User: What surface does this 64-residue minibinder cover on its target, 5-oxoprolinase from Alphaproteobacteria?

Target, possibly one domain of the enzyme: MGAGMSGAYRFAIDRGGTFTDVVAETPDGPLVAAKLLSEDPEHYADAASEAVRRILAEHGDAPIAEVSIGTTIATNALLERKGERLALAITRGFGDALRIGTQARPDIFARHIVLPEQLPAEVIEIDERVGADGTVVRPLDEDAVRSAFAGVRAKGIDAIAIVLMHGWRYTAHEARLVALAREAGFAQVSASHEVAPLVKLVPRGDTTVVDAYLTPNIHRYVRQLDQALHPHDVLRFMQSNGGLADARAFRGKDAILSGPAGGVVGMVGMVASAP

Starting binder: MRSRDERDEELRRFIEAYLRRRLEALRERMARKADKGADPLEMFLLERMIRHAERQLRELERRR

This is the structural model for those sequences.
Amino acid sequence: MGAGMSGAYRFAIDRGGTFTDVVAETPDGPLVAAKLLSEDPEHYADAASEAVRRILAEHGDAPIAEVSIGTTIATNALLERKGERLALAITRGFGDALRIGTQARPDIFARHIVLPEQLPAEVIEIDERVGADGTVVRPLDEDAVRSAFAGVRAKGIDAIAIVLMHGWRYTAHEARLVALAREAGFAQVSASHEVAPLVKLVPRGDTTVVDAYLTPNIHRYVRQLDQALHPHDVLRFMQSNGGLADARAFRGKDAILSGPAGGVVGMVGMVASAP
Amino acid sequence: MRSRDERDEELRRFIEAYLRRRLEALRERMARKADKGADPLEMFLLERMIRHAERQLRELERRR
């Protein structure tokens, strides 16, 4: 257990909306703290990297073993409705599957996450179908997909969530759509089999849409931080459940609890969807 | 066709449900970590994230 025991800093940084609070364990063990405005572009590009710089300047230069970040960036984007405009690509016939009308469930079901119908800016119904046994019932028409994706891109939509029936298990059609979305120039591509391979369409779709909605903001911050942060061995972000994950793997779904059950949203969505 | 007010209320309930589940998960993890001789840096982050979620819930209620 040598890494980070002595001779190295450990940082914990709360990047809030207004203030960034930092606590660091110095190489000798004592804890030190700093507090900065989260946004002060006249003085620094990034509060977390500036806080690290100040602590090193005051307490001595030494290696940084780890930096752990908790942030409100994703939740604030959601609260302010400032996530990425996105398109939802979903199996034909299921274009309304993720839209939720008036809640008709008891209070216990109302506590589950309900995906608002207006989150995707566009819904693209993909003319494909894979059966429950993996049989391709209707293959992809890739030229039709290219045309549809180009149309969405022309509207200035740069993020796409891909959610196909049975795509959690039979992934070939989603994988092709990922490749076609990248060819079309989507900067953010969220495929349900990669993001949240849940069996049920609605919970899988809800998580995938949230991932596409929030991940671009998170990745812009991570990239900015990586470029500005003093050299360090490990960078982690605190997930919505309090667990720490590697910054390179951190996505919008990790900033928002999708719920393993997807109960209320899944039940309401299935009732509203044609079988 | 739902009105703008109905769609706004659906989004509000979505955010509230998310924040409440997040708060529950954070509190549970903090309690578990406290029992095991917690890392003070991890406890700092957990406490700060809990306070942010509580503030966001209060702000959401005021905007109603």

Model: It covers a set of strands and the neighboring helices and loops. Binder helix 1 runs along the target's Leu78, Arg81, Val210, Ile256 and the loop around Ser240. Helix 2 crosses the strands, where the target's nonpolar Ala12, Val23 and Met238 lie beside its acidic Asp14 and Asp21. All structures here are computed, and each replacement's effect is inferred from the predicted interface rather than measured.

User: With that design as the baseline, what does E10I/L41I do?

Model: The predicted effect is negative. In helix 1, Glu10 only grazes the target, and isoleucine finds no lasting contact. In helix 2, Leu41 rests on the target's Arg10, Ala12 and Val23, whereas Ile41 trades Val23 for Phe11, and the binder shifts. Branching nearer the backbone may suit these strands less well, though either replacement could be responsible.

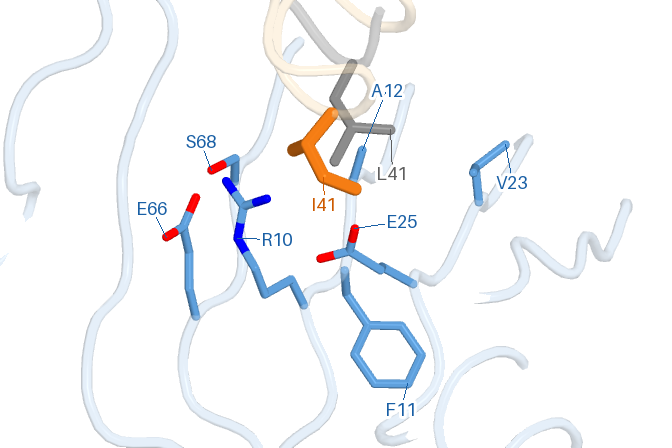
L41I is shown with the old side chain gray, the new one orange, and target residues including Arg10, Phe11, Ala12 and Val23 blue. In every panel, a dashed line is a polar contact in that particular model; a bond that most other predictions lack is treated as absent in the text.

User: What about I15M/L46I?

Model: This variant ranks about level with the baseline. Met15 in helix 1 lies against the target's Leu78 and Leu79, as isoleucine does. In helix 2, Ile46 keeps leucine's contact with target Met238 but loses Gly242. Both sites seem to tolerate another nonpolar side chain of similar size.

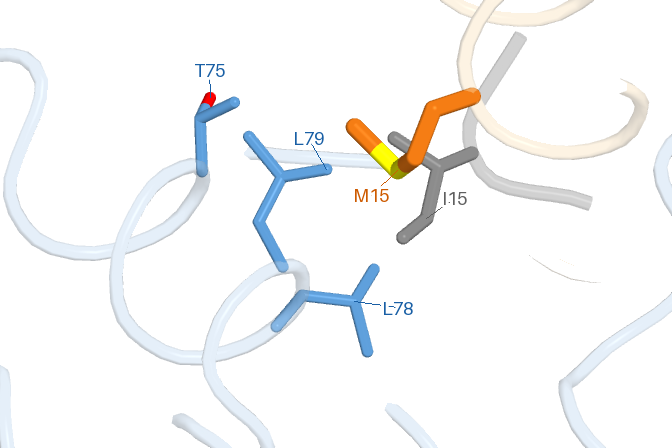
I15M appears beside target Thr75, Leu78 and Leu79.

User: And Y18D/R48Y?

Model: The modelled interaction gets much weaker. In the baseline, binder Tyr18 sits against the target's Thr75, Ser240 and Ile256, while binder Arg48 forms salt bridges with Asp14 and Asp21. The variant cannot be placed reliably, so its contacts are unknown. Swapping a large ring for a small acid could be costly, as could removing the positive charge that faces the target's aspartates.

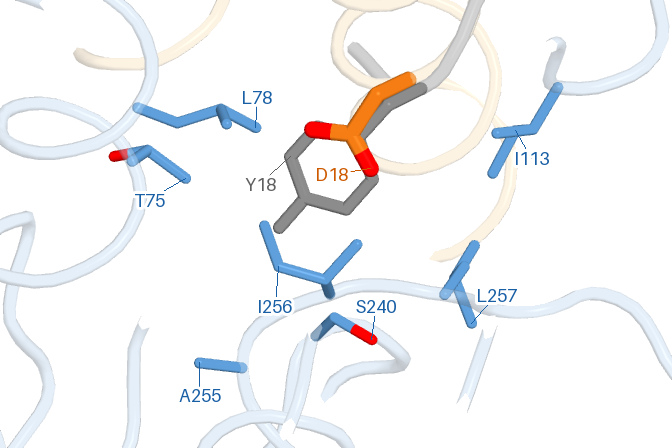
Y18D is shown near target Thr75, Ser240 and Ile256, with the variant laid onto the baseline's pose.

User: How does I15M/R48Y fare?

Model: It ranks far lower, again with no dependable placement. The binder's Ile15 contacts with target Leu78 and Leu79 survive methionine in the earlier variant, whereas neutral tyrosine cannot reproduce the salt bridges of binder Arg48. Suspicion falls on R48Y, common to both large drops, although neither variant isolates it.

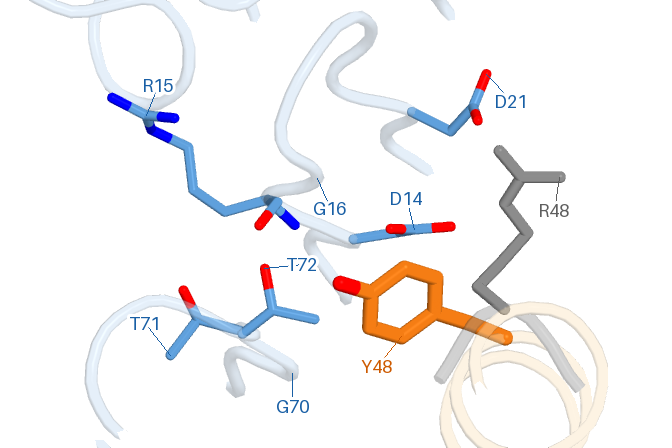
R48Y is drawn with target Asp14, Asp21 and nearby residues.

User: What happens with R7Q?

Model: It is computed to be favorable, and this variant becomes the baseline. Arg7, early in helix 1, only brushes the target's Glu117 and Gln118, and glutamine makes no consistent contact. The contacts do not explain the gain.

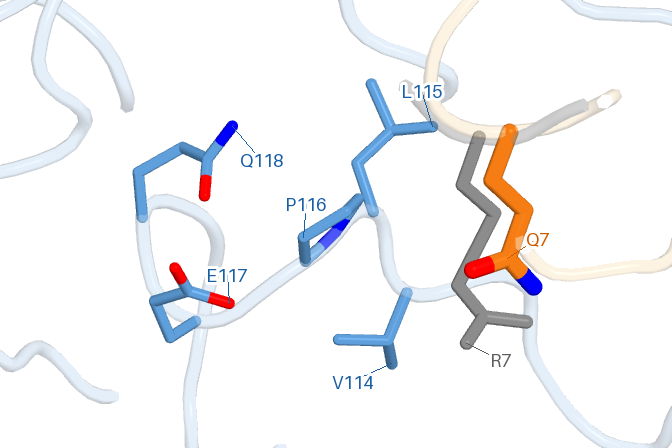
R7Q is shown by the target stretch from Val114 to Gln118.

User: What if P40I/H52K is added?

Model: The modelled interaction weakens. Ile40, at the start of helix 2, touches target Leu31 just as proline does. Further along, His52 hydrogen-bonds to target Asp14 and rests against Thr72; lysine forms a salt bridge with Asp14 but leaves Thr72. The binder moves, its Met49 loses Asp14, and its Gln56 loses hydrogen bonds to target Thr75 and Asn76. Histidine's shape may matter more than added charge, but losing proline could also contribute.

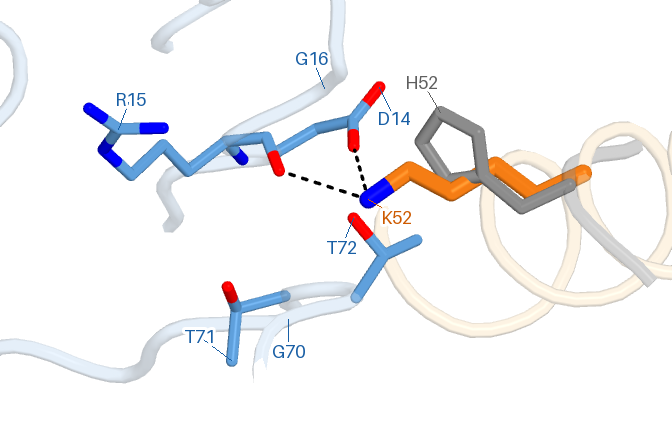
H52K appears with target Asp14, Gly70, Thr71 and Thr72.

User: What does F44D do?

Model: The predicted effect is strongly negative. Phe44 in helix 2 spreads over the target's Ala12, Asp14, Asp21 and Val23, while aspartate hardly reaches Val23. The binder repositions, gaining helix 1 contacts, but its Pro40 leaves target Leu31 and its Leu45 leaves Ala12 and Ile13. The replacement probably both uncovers a nonpolar patch and brings negative charge near the target's acids.

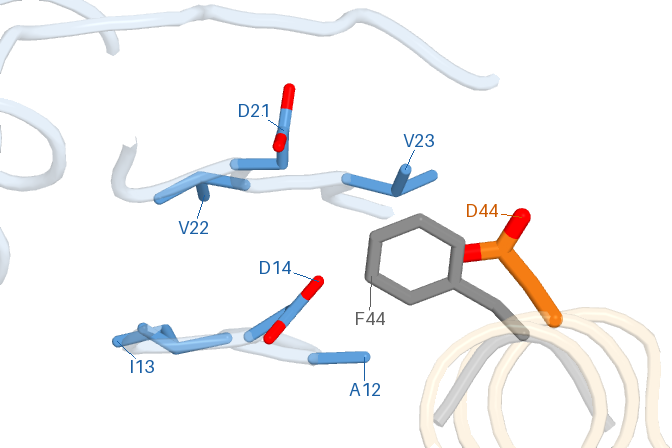
F44D is shown against target Ala12, Asp14, Asp21 and Val23.

User: And R13S/L26E?

Model: That pair is computed to be unfavorable. Binder Arg13 skims target Gln103, and serine has no regular partner. Binder residue 26 only skirts the target's Ser240 to Gly242, as either leucine or glutamate. Elsewhere, binder Met49 gains target Met238, but the binder's Arg22 loses its hydrogen bond to the Ser240 backbone, and its Gln56 loses Thr75 and Leu79. Those indirect losses may explain the drop, without showing which replacement causes it.

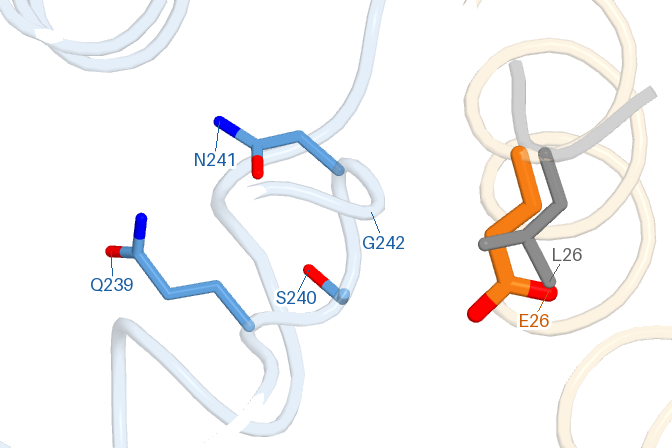
L26E is drawn beside target Gln239, Ser240, Asn241 and Gly242.

User: How about R2K/L45N?

Model: The variant ranks far below the baseline. Arg2, in the binder's opening loop, has no stable contact, while Leu45 in helix 2 nestles among the target's Ala12, Ile13, Ser68 and Met238. The new arrangement is too uncertain to describe. A polar amide in that largely nonpolar site is a plausible cause, though its effect is not separated from R2K.

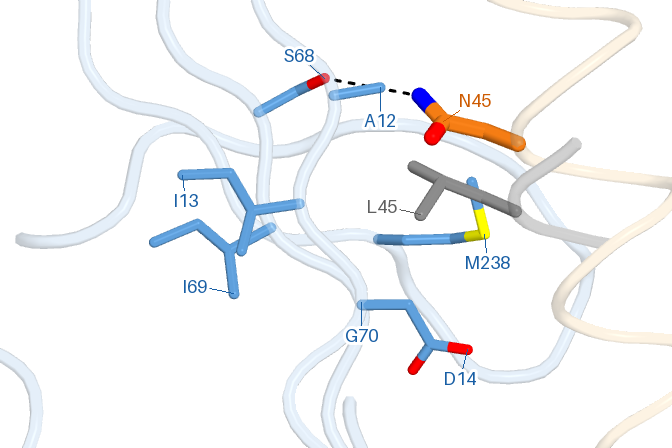
L45N appears among target Ala12, Ile13, Ser68 and Met238.

User: What comes of R55M?

Model: The predicted effect is neutral. The binder shifts, but neither arginine nor methionine at this helix 2 position engages the target steadily, which may be why the charge seems dispensable.

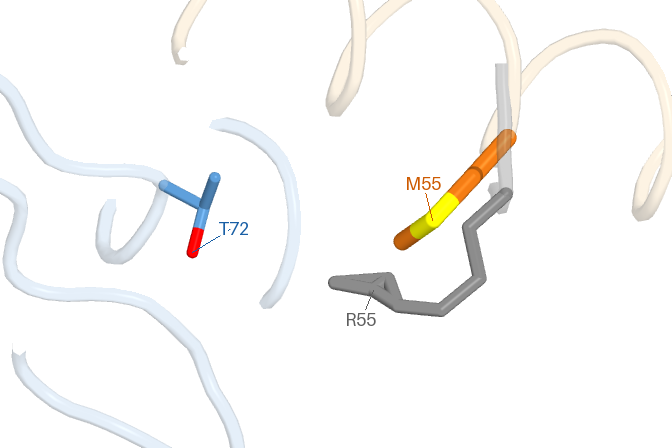
R55M is shown with target Thr72.

User: And R13L/R21A?

Model: The modelled interaction stays about as strong. Helix 1 gives up Arg13's faint touch on target Gln103 and Arg21's contact with target Met267. Neither new side chain finds a steady partner, and the binder settles differently. Those arginine contacts appear to add little.

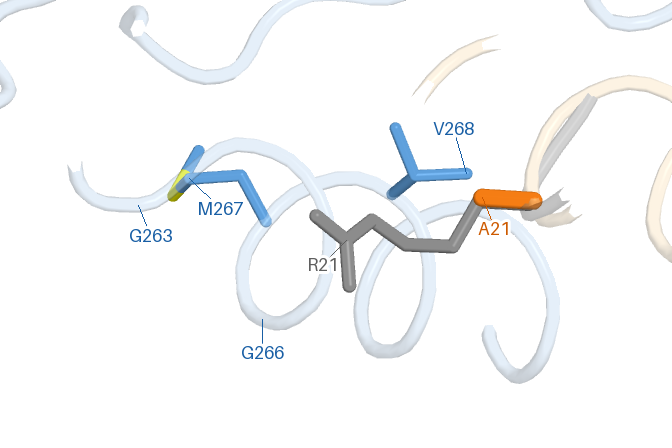
R21A is drawn near target Gly263, Gly266, Met267 and Val268.

User: What does L11Y/Y18I do?

Model: The modelled interaction gets stronger, so both replacements join R7Q in the baseline. In helix 1, Tyr11 keeps leucine's contact with target Arg81 and adds a hydrogen bond to the backbone of Leu78. Binder Ile18 stays against target Ile256 but gives up tyrosine's contact with Thr75 and its hydrogen bond to the Ala255 backbone. As the binder shifts, its Leu19 reaches Thr75 and its Arg22 loses the bond to the Ser240 backbone. The added hydroxyl at 11 may anchor the helix while a smaller residue at 18 lets it resettle, but the credit belongs to the pair.

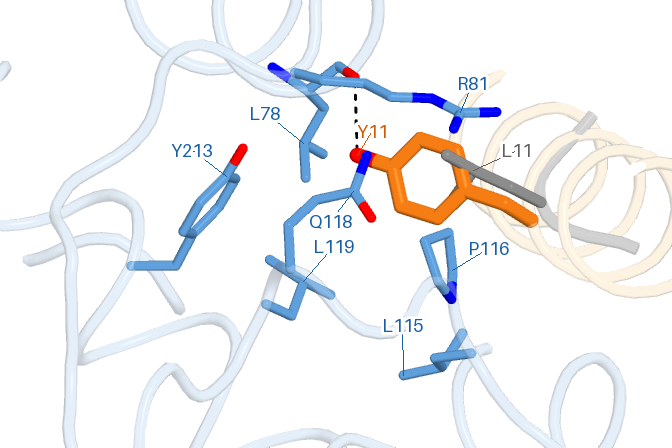
L11Y appears with target Leu78, Arg81, Leu119 and Tyr213.

User: What about R2K/F14Y on that baseline?

Model: The ranking is essentially unchanged. Binder Lys2 meets target Gly101, where arginine only brushes Arg99 and Thr102. In helix 1, Tyr14 keeps phenylalanine's contact with target Val210 and adds Val114 and Pro116, while binder Arg22 gains hydrogen bonds to Ser240 and Ser258. The extra contacts bring no computed advantage, so neither replacement is kept.

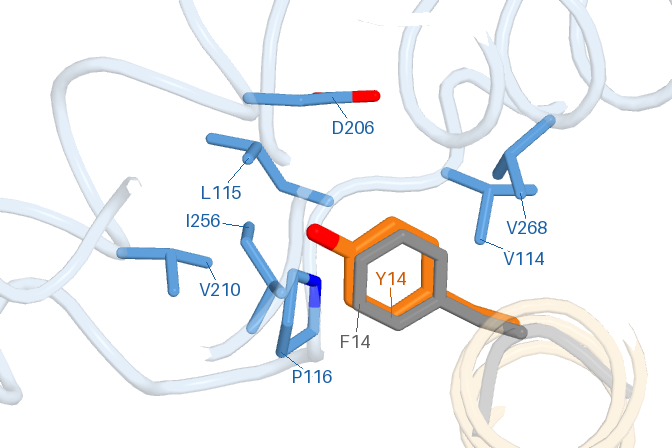
F14Y is shown among target Val114, Pro116 and Val210.

User: And R22Q/L46I?

Model: It is computed to be roughly neutral. Binder Gln22 settles against target Ser240, which arginine only grazes in this baseline, and binder Ile46 again keeps Met238 but not Gly242. The binder moves, its Leu45 gaining target Asp14 and its Arg29 losing Gly243. These small exchanges may cancel out.

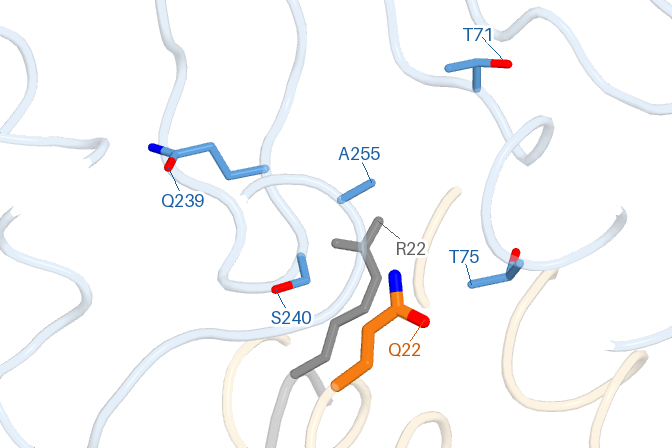
R22Q is drawn with target Thr71, Thr75, Gln239, Ser240 and Ala255.

User: What does I15M do alone?

Model: It ranks alongside the baseline and is not kept. Binder Ile15 now touches target Leu78, and the longer methionine also reaches Leu79. However, binder Phe14 loses target Val210 and binder Leu19 loses Thr75, possibly offsetting that gain.

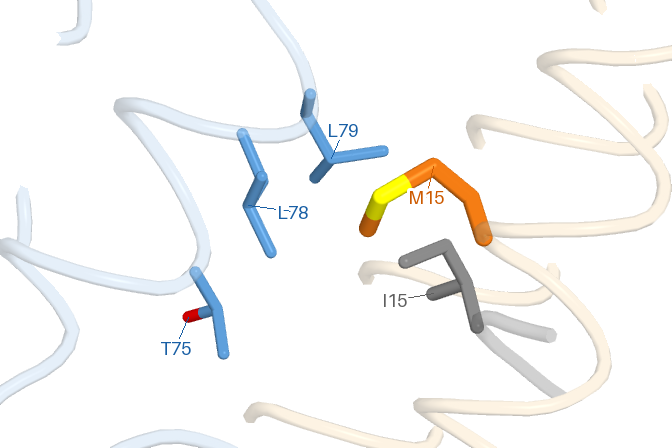
I15M is shown next to target Thr75, Leu78 and Leu79.

User: Which design is best overall?

Model: The one carrying R7Q/L11Y/Y18I, which ranks above the start and has a confidently predicted interface.

Its sequence: MRSRDEQDEEYRRFIEAILRRRLEALRERMARKADKGADPLEMFLLERMIRHAERQLRELERRR

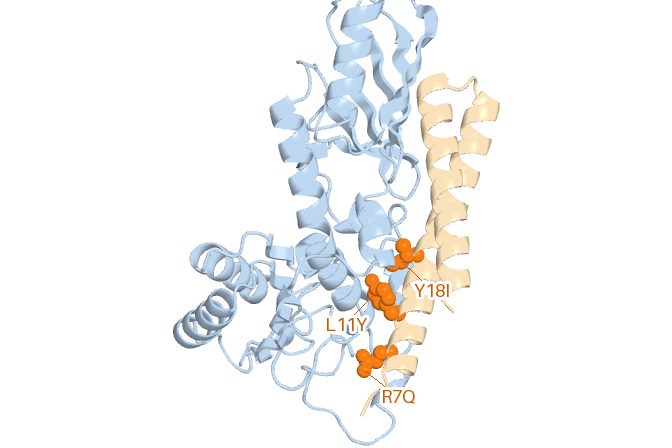
The whole final complex shows the target in pale blue, the binder in pale orange, and side chains that differ from the start as orange spheres.

User: So what does this target want from a binder?

Model: On helix 2, the predictions favor nonpolar side chains over the target's strands: Phe44 most directly, with Leu41 and Leu45 supported by paired replacements. Beside them, they favor keeping Arg48 opposite the target's Asp14 and Asp21, and the hydrogen-bonding His52 and Gln56 facing target Asp14, Thr75 and Asn76.

On helix 1, they favor Tyr11, which bonds to the target's backbone, together with Ile18 against target Ile256. Glutamine is preferred to arginine at binder position 7, for no evident reason. Binder positions 14, 15 and 46 appear to accept similar aromatic or nonpolar residues, and 21 and 55 need not be charged.

The predictions argue most clearly against aspartate at binder position 44. With less certainty about the individual cause, they also disfavor an acid at 18, a polar amide at 45 and losing the positive charge at 48.